Editing a minibinder against the sulfonate import protein SsuB 1

The target was SsuB 1, the ATP-binding protein of an aliphatic sulfonate import system. The site spanned parts of its helices, strands and loops, with basic side chains lying among hydrophobic and polar ones.

Target sequence: MSTEPIAVSITGLRKSFGDKTVLDGVDLTIRRGEFVVLLGPSGTGKTTLLRLLTGLEVPDAGEVLVPGRRTTVYQEPRLIPSKRVLANVLVGLRRTRSNRAAGLAALAEVQLDGKADQWPATLSGGEAQRAALARALVREPELLLLDEPFAALDALTRLRMQDLVGDLVARHRPAVLMVTHDVDEAVRLADRVIVLDRGRFAVDTAITAPRPRERADPDILRYQTEFLAHLGVGGSDRRPIRSAS

The starting minibinder, 63 residues long: MEKVKIKKEDGSILEIPKESILGDFPEGYRFYARYKGQILEIIADPNPDNPLEFLDAKVTIEK

Predicted complex (target, then binder):
Amino acid sequence: MSTEPIAVSITGLRKSFGDKTVLDGVDLTIRRGEFVVLLGPSGTGKTTLLRLLTGLEVPDAGEVLVPGRRTTVYQEPRLIPSKRVLANVLVGLRRTRSNRAAGLAALAEVQLDGKADQWPATLSGGEAQRAALARALVREPELLLLDEPFAALDALTRLRMQDLVGDLVARHRPAVLMVTHDVDEAVRLADRVIVLDRGRFAVDTAITAPRPRERADPDILRYQTEFLAHLGVGGSDRRPIRSAS
Amino acid sequence: MEKVKIKKEDGSILEIPKESILGDFPEGYRFYARYKGQILEIIADPNPDNPLEFLDAKVTIEK
């Protein structure tokens, strides 16, 4: 058990919409510097859990405790088209010399240092997402929420972005909750992988393999096989559920 | 009734009752509101001289 302070505490969290129970009494603790990935098929409670953490939804029961300094990076970068890239990174911050320097440093961290004066429309999808990451990290969040952050990217861009996110969170040490359906990125990035199934956490597995993690590593392949089996329970390719330990 | 004034990128103005804002405002530039039966995401630059006014807003419907 890590000795880092608790950043997120979820206790007995329940949420239903009409007669459909989406979260059925879940518990979750995330510590500072811990990267947790929530896996599940489309249409599960993953989005609802993010909405509960962001305040878009209200719990039916239980408690959600989150840091005041938190930010979300969505699948779409959600940049303001009428602001240049640096202005997007600094949106909501006073335009001091110190904040401008921090914004430029954040853009350099995401490999956009030459793009500060560009307009969002000139960016590739990967570049726009890097700008959104810089915007999130310049605020020094205690909690970083990532909602399918790589889903719209092609395969090569996705791998590069995953590595970038891994490096950024290793340096900045926020608590992280990433929601995805992609087992490969979960095993690549996470300290813990949780599978949400029918309103409950079916799996909560620590990924103990050292970073960097290579896809062909036997330990990585074992984790991937484990999580695919849990996700396959709801699909046409059914496999036995293996116990998480 | 206190209202939040949102100046959109296209020059139009959206006024939302303050009580319609959902949740807190942790990022300082992004918030959500229930408006005309929909949830809106507002990403905007706060006016430093008026805490109830937001500038250059990107407003989208949240699913």

All structures and binding effects here were computed, and only experiments could confirm them. Each mutant was built from the running best binder and compared with it.

The first edit, D56M, replaced a loop aspartate that formed a salt bridge with the target's Lys83. The mutant ranked worse, and its position on the target was uncertain. Methionine has no charge to offer lysine, which probably explained the loss.

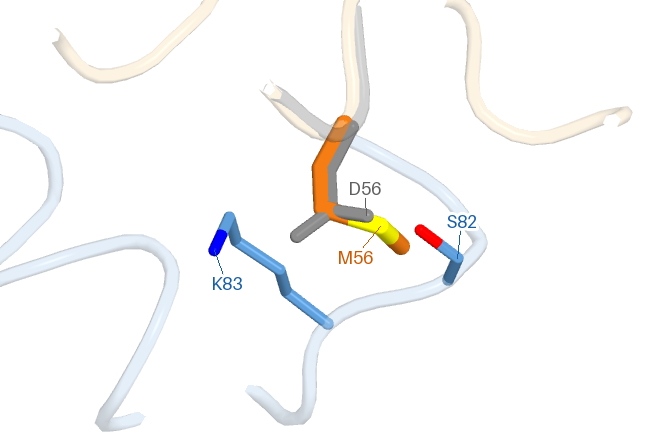
D56M overlaid on the earlier pose, with the old side chain in gray, the new one in orange, and target Ser82 and Lys83 in blue. Here and below, any dashes link polar atoms that lie close in one sampled model; the text counts only contacts that most of the models share.

I43F changed an isoleucine in the binder's fourth strand that rested against target Arg78 and Ile80. It came out far behind in the prediction, with no reliable bound arrangement. The phenyl ring may have been too bulky for a space that suited isoleucine.

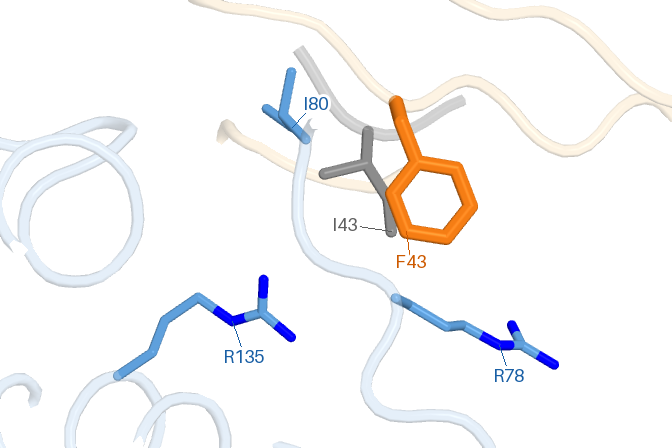
I43F beside target Arg78, Ile80 and Arg135.

Y29R and R30I came together. The binder's loop residue Tyr29 lay against target Val91, Arg135 and Arg139 and hydrogen bonded to Arg135. Its neighbor Arg30, in the third strand, bonded to the target's Thr72 backbone and touched Tyr74, close to the like charges of Arg78 and Arg135. The pair ranked far worse and could not be placed with confidence. A new arginine among target arginines was plausibly repelled, and isoleucine could not keep the side-chain hydrogen bond, but neither edit was tested alone.

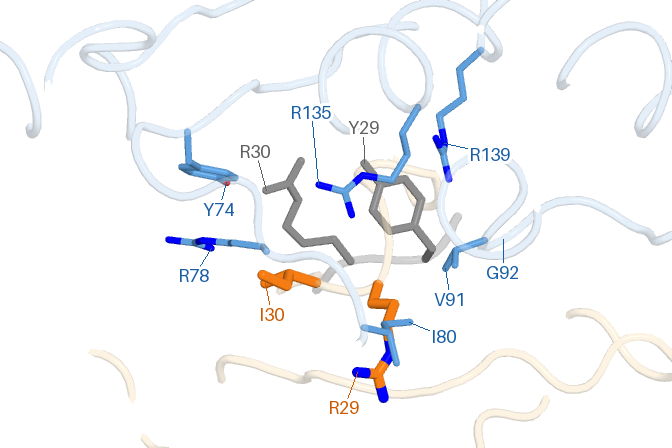
Y29R and R30I among target Tyr74, Arg78, Val91, Arg135 and Arg139.

E41Y altered a fourth-strand glutamate that lay along target Arg78 and formed a salt bridge with it. This mutant was predicted to bind more weakly, and its contacts were unresolved. Tyrosine can stack against arginine, but that apparently did not replace the charge pair.

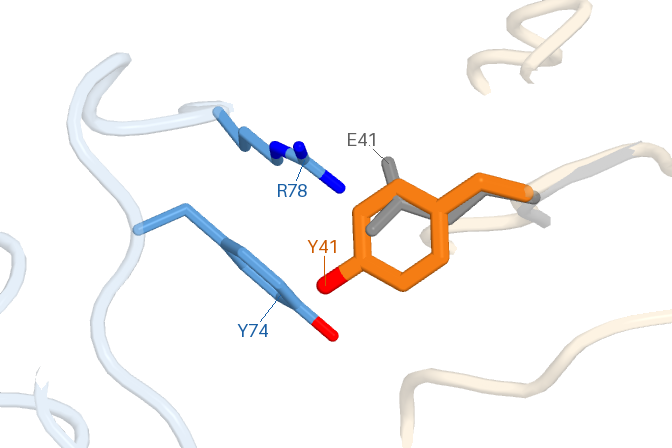
E41Y overlaid on the earlier pose, near target Tyr74 and Arg78.

E41S put a small polar residue in place of the same partner of target Arg78. It also ranked worse, without a dependable pose. Since both a large and a small neutral residue fell behind, the missing charge seemed a likelier cause than size.

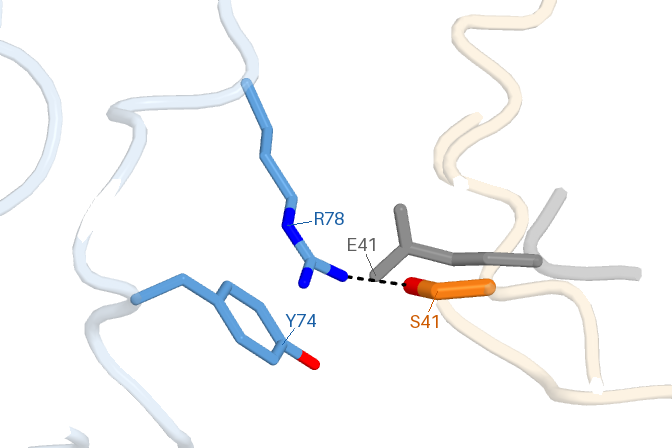
E41S near target Tyr74 and Arg78.

In the sixth strand, K58L replaced a lysine that contacted target Arg78 and Ile80. The mutant ranked better and became the running best. Leucine kept both contacts, probably benefiting from having no positive charge beside the arginine. Elsewhere, binder Tyr29 switched its hydrogen bond from target Arg135 to Thr71, and binder Pro46 lost touch with target Gly92.

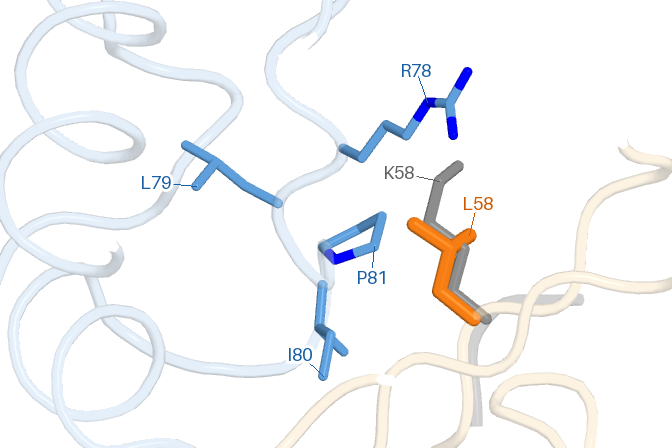
K58L with target Arg78, Leu79, Ile80 and Pro81.

E41Y was then tried on this new background, where the glutamate still paired with target Arg78. This time it ranked far worse, again with no trustworthy placement. Removing the binder's lysine had evidently not made that salt bridge dispensable.

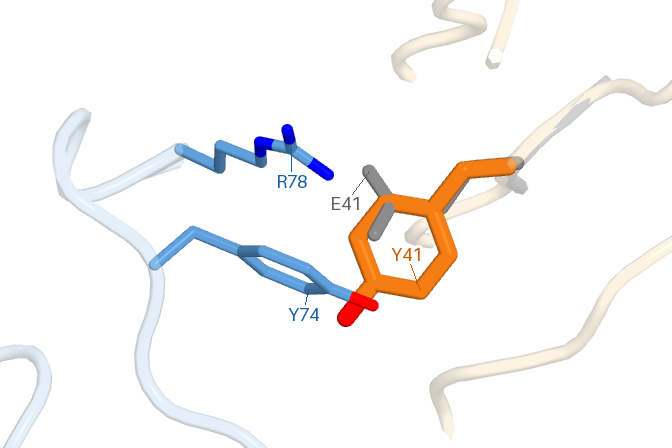
E41Y overlaid on the pose of the K58L design, beside target Tyr74 and Arg78.

E9D and D45E shortened one acid and lengthened another. The binder's loop residue Glu9 then touched target Ile80 and Pro81. Its fourth-strand Asp45 formed salt bridges with target Lys83 and Arg95, touched Val91 and hydrogen bonded to the Gly92 backbone. The mutant was predicted to bind more tightly, and both edits were carried forward. Asp9 now met target Ser82, hydrogen bonding to its side chain and backbone, while Glu45 kept the old interactions and also lay along target Lys83. Binder Tyr29 returned from target Thr71 to Arg135, and binder Pro46 regained target Gly92. A better match of reach was a plausible reason, though either edit could have been responsible.

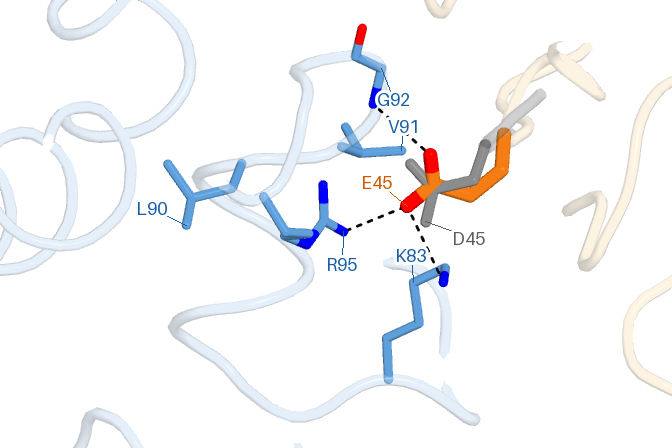
D45E among target Lys83, Val91, Gly92 and Arg95.

R30Q replaced the arginine that bonded to the target's Thr72 backbone and touched Tyr74 while sitting near the positive Arg135. The prediction put it behind. Glutamine kept the backbone bond but lost the tyrosine contact. Binder Asp24 and Pro26 also lost target Arg70, and binder Glu27 lost its hydrogen bond to target Thr71. The long arginine may have supported this whole stretch, outweighing any repulsion.

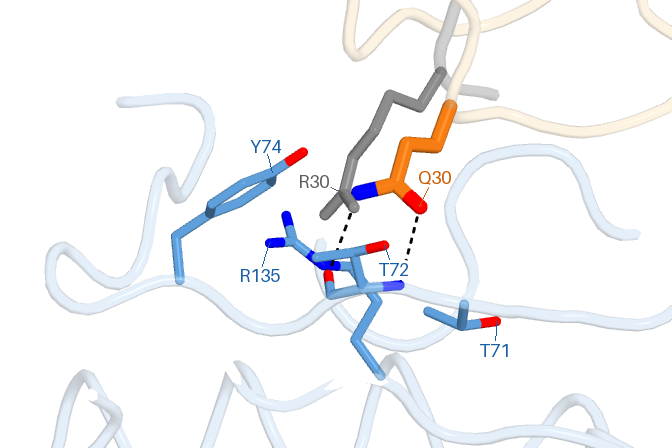
R30Q with target Thr71, Thr72, Tyr74 and Arg135.

Near the binder's C terminus, E62L replaced a glutamate that formed a salt bridge with target Arg78. It came out ahead in the prediction and joined the running best. Leucine only grazed target Arg51 and Leu56, so the contacts did not readily explain the gain.

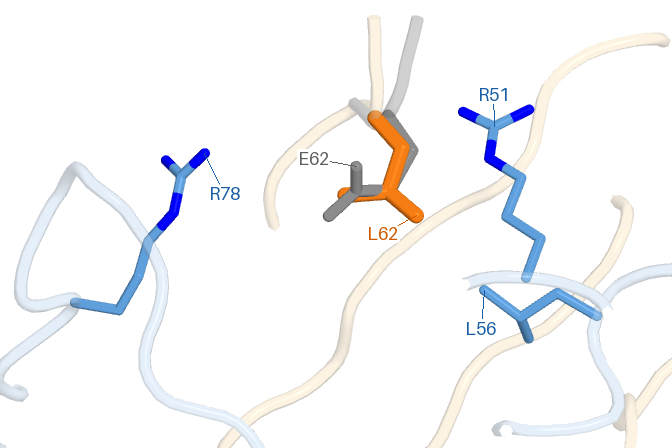
E62L near target Arg51, Leu56 and Arg78.

Y29G and E45I changed both the tyrosine lying against target Val91, Arg135 and Arg139 and the glutamate engaging target Lys83, Val91, Gly92 and Arg95. Predicted binding was far weaker, and no clear complex emerged. Glycine removed the ring and isoleucine removed the charge, either of which could have been costly.

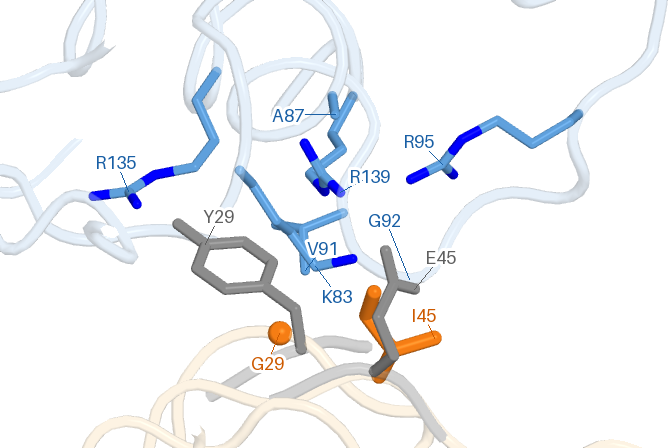
Y29G and E45I overlaid on the earlier pose, with target Lys83, Val91, Arg95, Arg135 and Arg139.

Y29M with E45I altered the same contacts, this time with a long, flexible side chain in the tyrosine's place. It too ranked far worse and had no reliable pose. Methionine did not rescue the pair, but because both mutants shared E45I, the cost of losing the tyrosine remained uncertain.

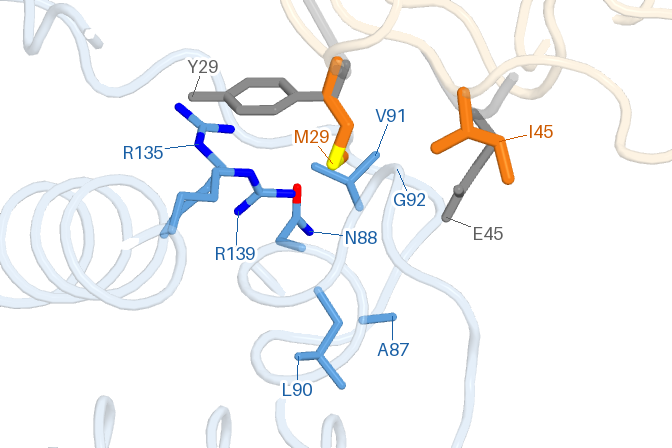
Y29M and E45I overlaid on the earlier pose, with target Val91, Gly92, Arg135 and Arg139.

I39S changed a fourth-strand isoleucine that only brushed target Arg51. The mutant ranked worse. Serine made no lasting target contact, binder Ile43 lost target Arg78, and binder Arg34 gained a hydrogen bond to the target's Leu56 backbone. Isoleucine favors strands, so it may have mattered mainly by holding the binder's sheet in shape.

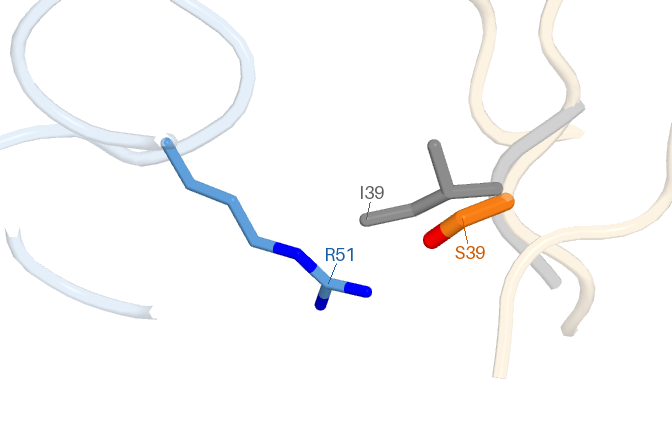
I39S beside target Arg51.

L62Y enlarged the leucine that lightly touched target Arg51 and Leu56. It ranked about the same, so leucine stayed. Tyrosine settled against target Arg51, Leu56 and Tyr74, but the added contact brought no predicted advantage.

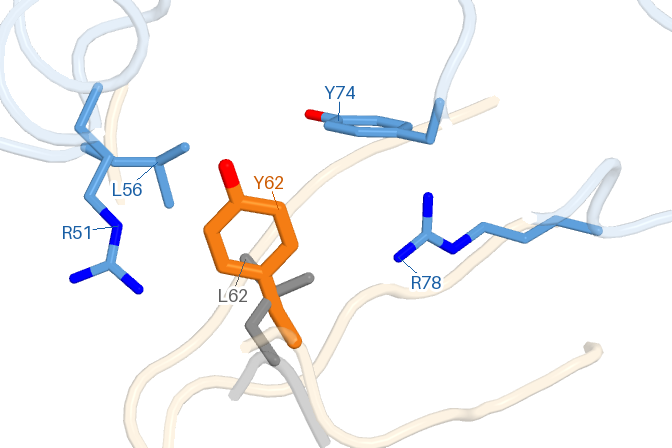
L62Y with target Arg51, Leu56, Tyr74 and Arg78.

E27F was paired with T60Y. The binder's loop residue Glu27 hydrogen bonded to target Thr71 and the Thr72 backbone, and through its own backbone to target Arg139. Binder Thr60, in the sixth strand, touched target Arg78. This mutant fell far behind in the prediction. Phe27 lay against target Arg69 and Arg139 without those hydrogen bonds, while Tyr60 kept the threonine's contact. Binder Leu58 traded target Arg78 for Pro81, and binder Asp9 slipped off target Ser82. The lost hydrogen bonds were a likely cause, although crowding by Tyr60 could have contributed.

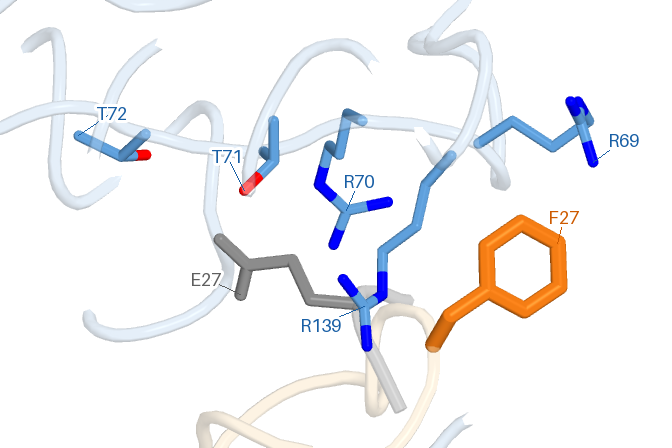
E27F among target Arg69, Arg70, Thr71, Thr72 and Arg139.

E27S and Y32V changed that same glutamate along with a third-strand tyrosine that touched target Leu56 and hydrogen bonded to Tyr74. The mutant was predicted to bind far more weakly, with no settled placement. Both shorter side chains may have failed to reach their partners.

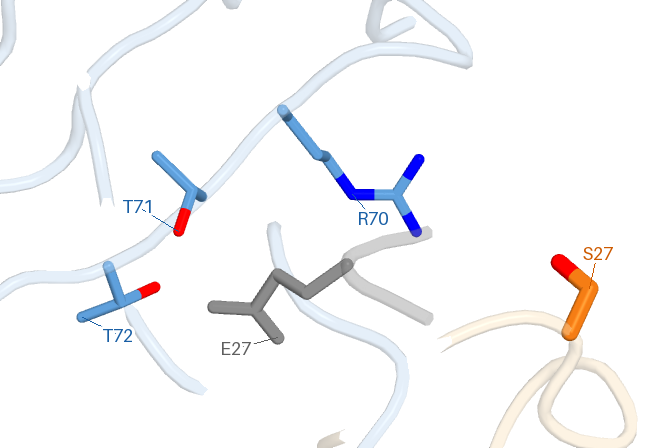
E27S overlaid on the earlier pose, beside target Arg70, Thr71 and Thr72.

Y32L and T60M replaced the tyrosine at target Leu56 and Tyr74 and the threonine at target Arg78. Together they ranked far worse. Leu32 still touched target Leu56 and Met60 still touched target Arg78, but the hydrogen bond to target Tyr74 was gone. Binder Leu22 also lost target Leu56, and binder Glu27 lost its backbone bond to target Arg139. This suggested a need for the tyrosine's ring and hydroxyl, though an enlarged residue 60 was again a possible cause.

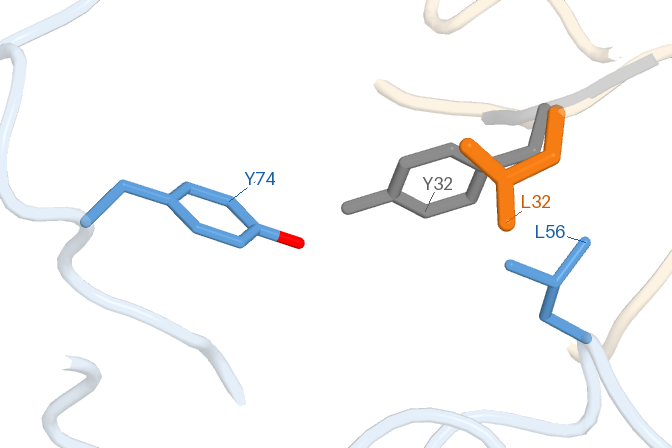
Y32L beside target Leu56 and Tyr74.

The best design overall carried E9D, D45E, K58L and E62L. It ranked far better than the start, and its interface was predicted with confidence.

Final sequence: MEKVKIKKDDGSILEIPKESILGDFPEGYRFYARYKGQILEIIAEPNPDNPLEFLDALVTILK

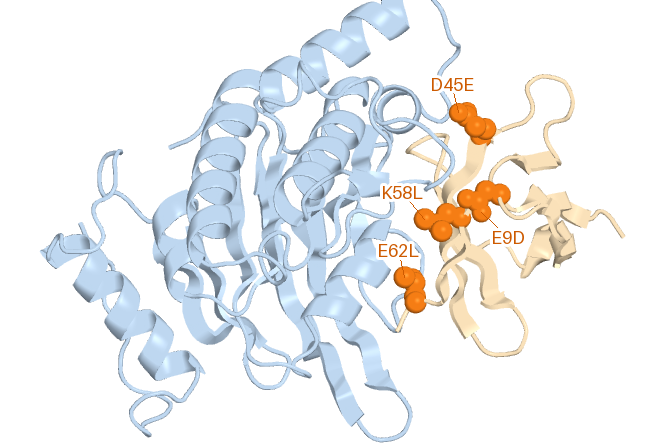
The final complex, with the target in pale blue, the binder in pale orange, and side chains that differ from the start as orange spheres.

The predictions favored acids placed to meet particular target charges: binder Glu41 at Arg78, binder Asp56 at Lys83, and binder Glu45 between Lys83 and Arg95, the last adopted together with Asp9 beside target Ser82. Around target Arg78 and Ile80, they favored moderately sized aliphatic side chains, the binder's Ile43 and Leu58. Not every salt bridge was worth keeping, since binder position 62 did better with leucine and about equally well with tyrosine.

They also favored keeping the binder's Arg30 against target Thr72 and Tyr74, and its Ile39 despite little direct contact. The binder's hydrogen-bonding Glu27, Tyr29 and Tyr32 and its small Thr60 looked worth preserving too, though these were changed only in pairs. The edits to avoid, by these predictions, were neutralizing binder Glu41 or Asp56, putting a bulky ring at position 43, and giving up the hydrogen bonds along the target's Thr71 to Tyr74 strand.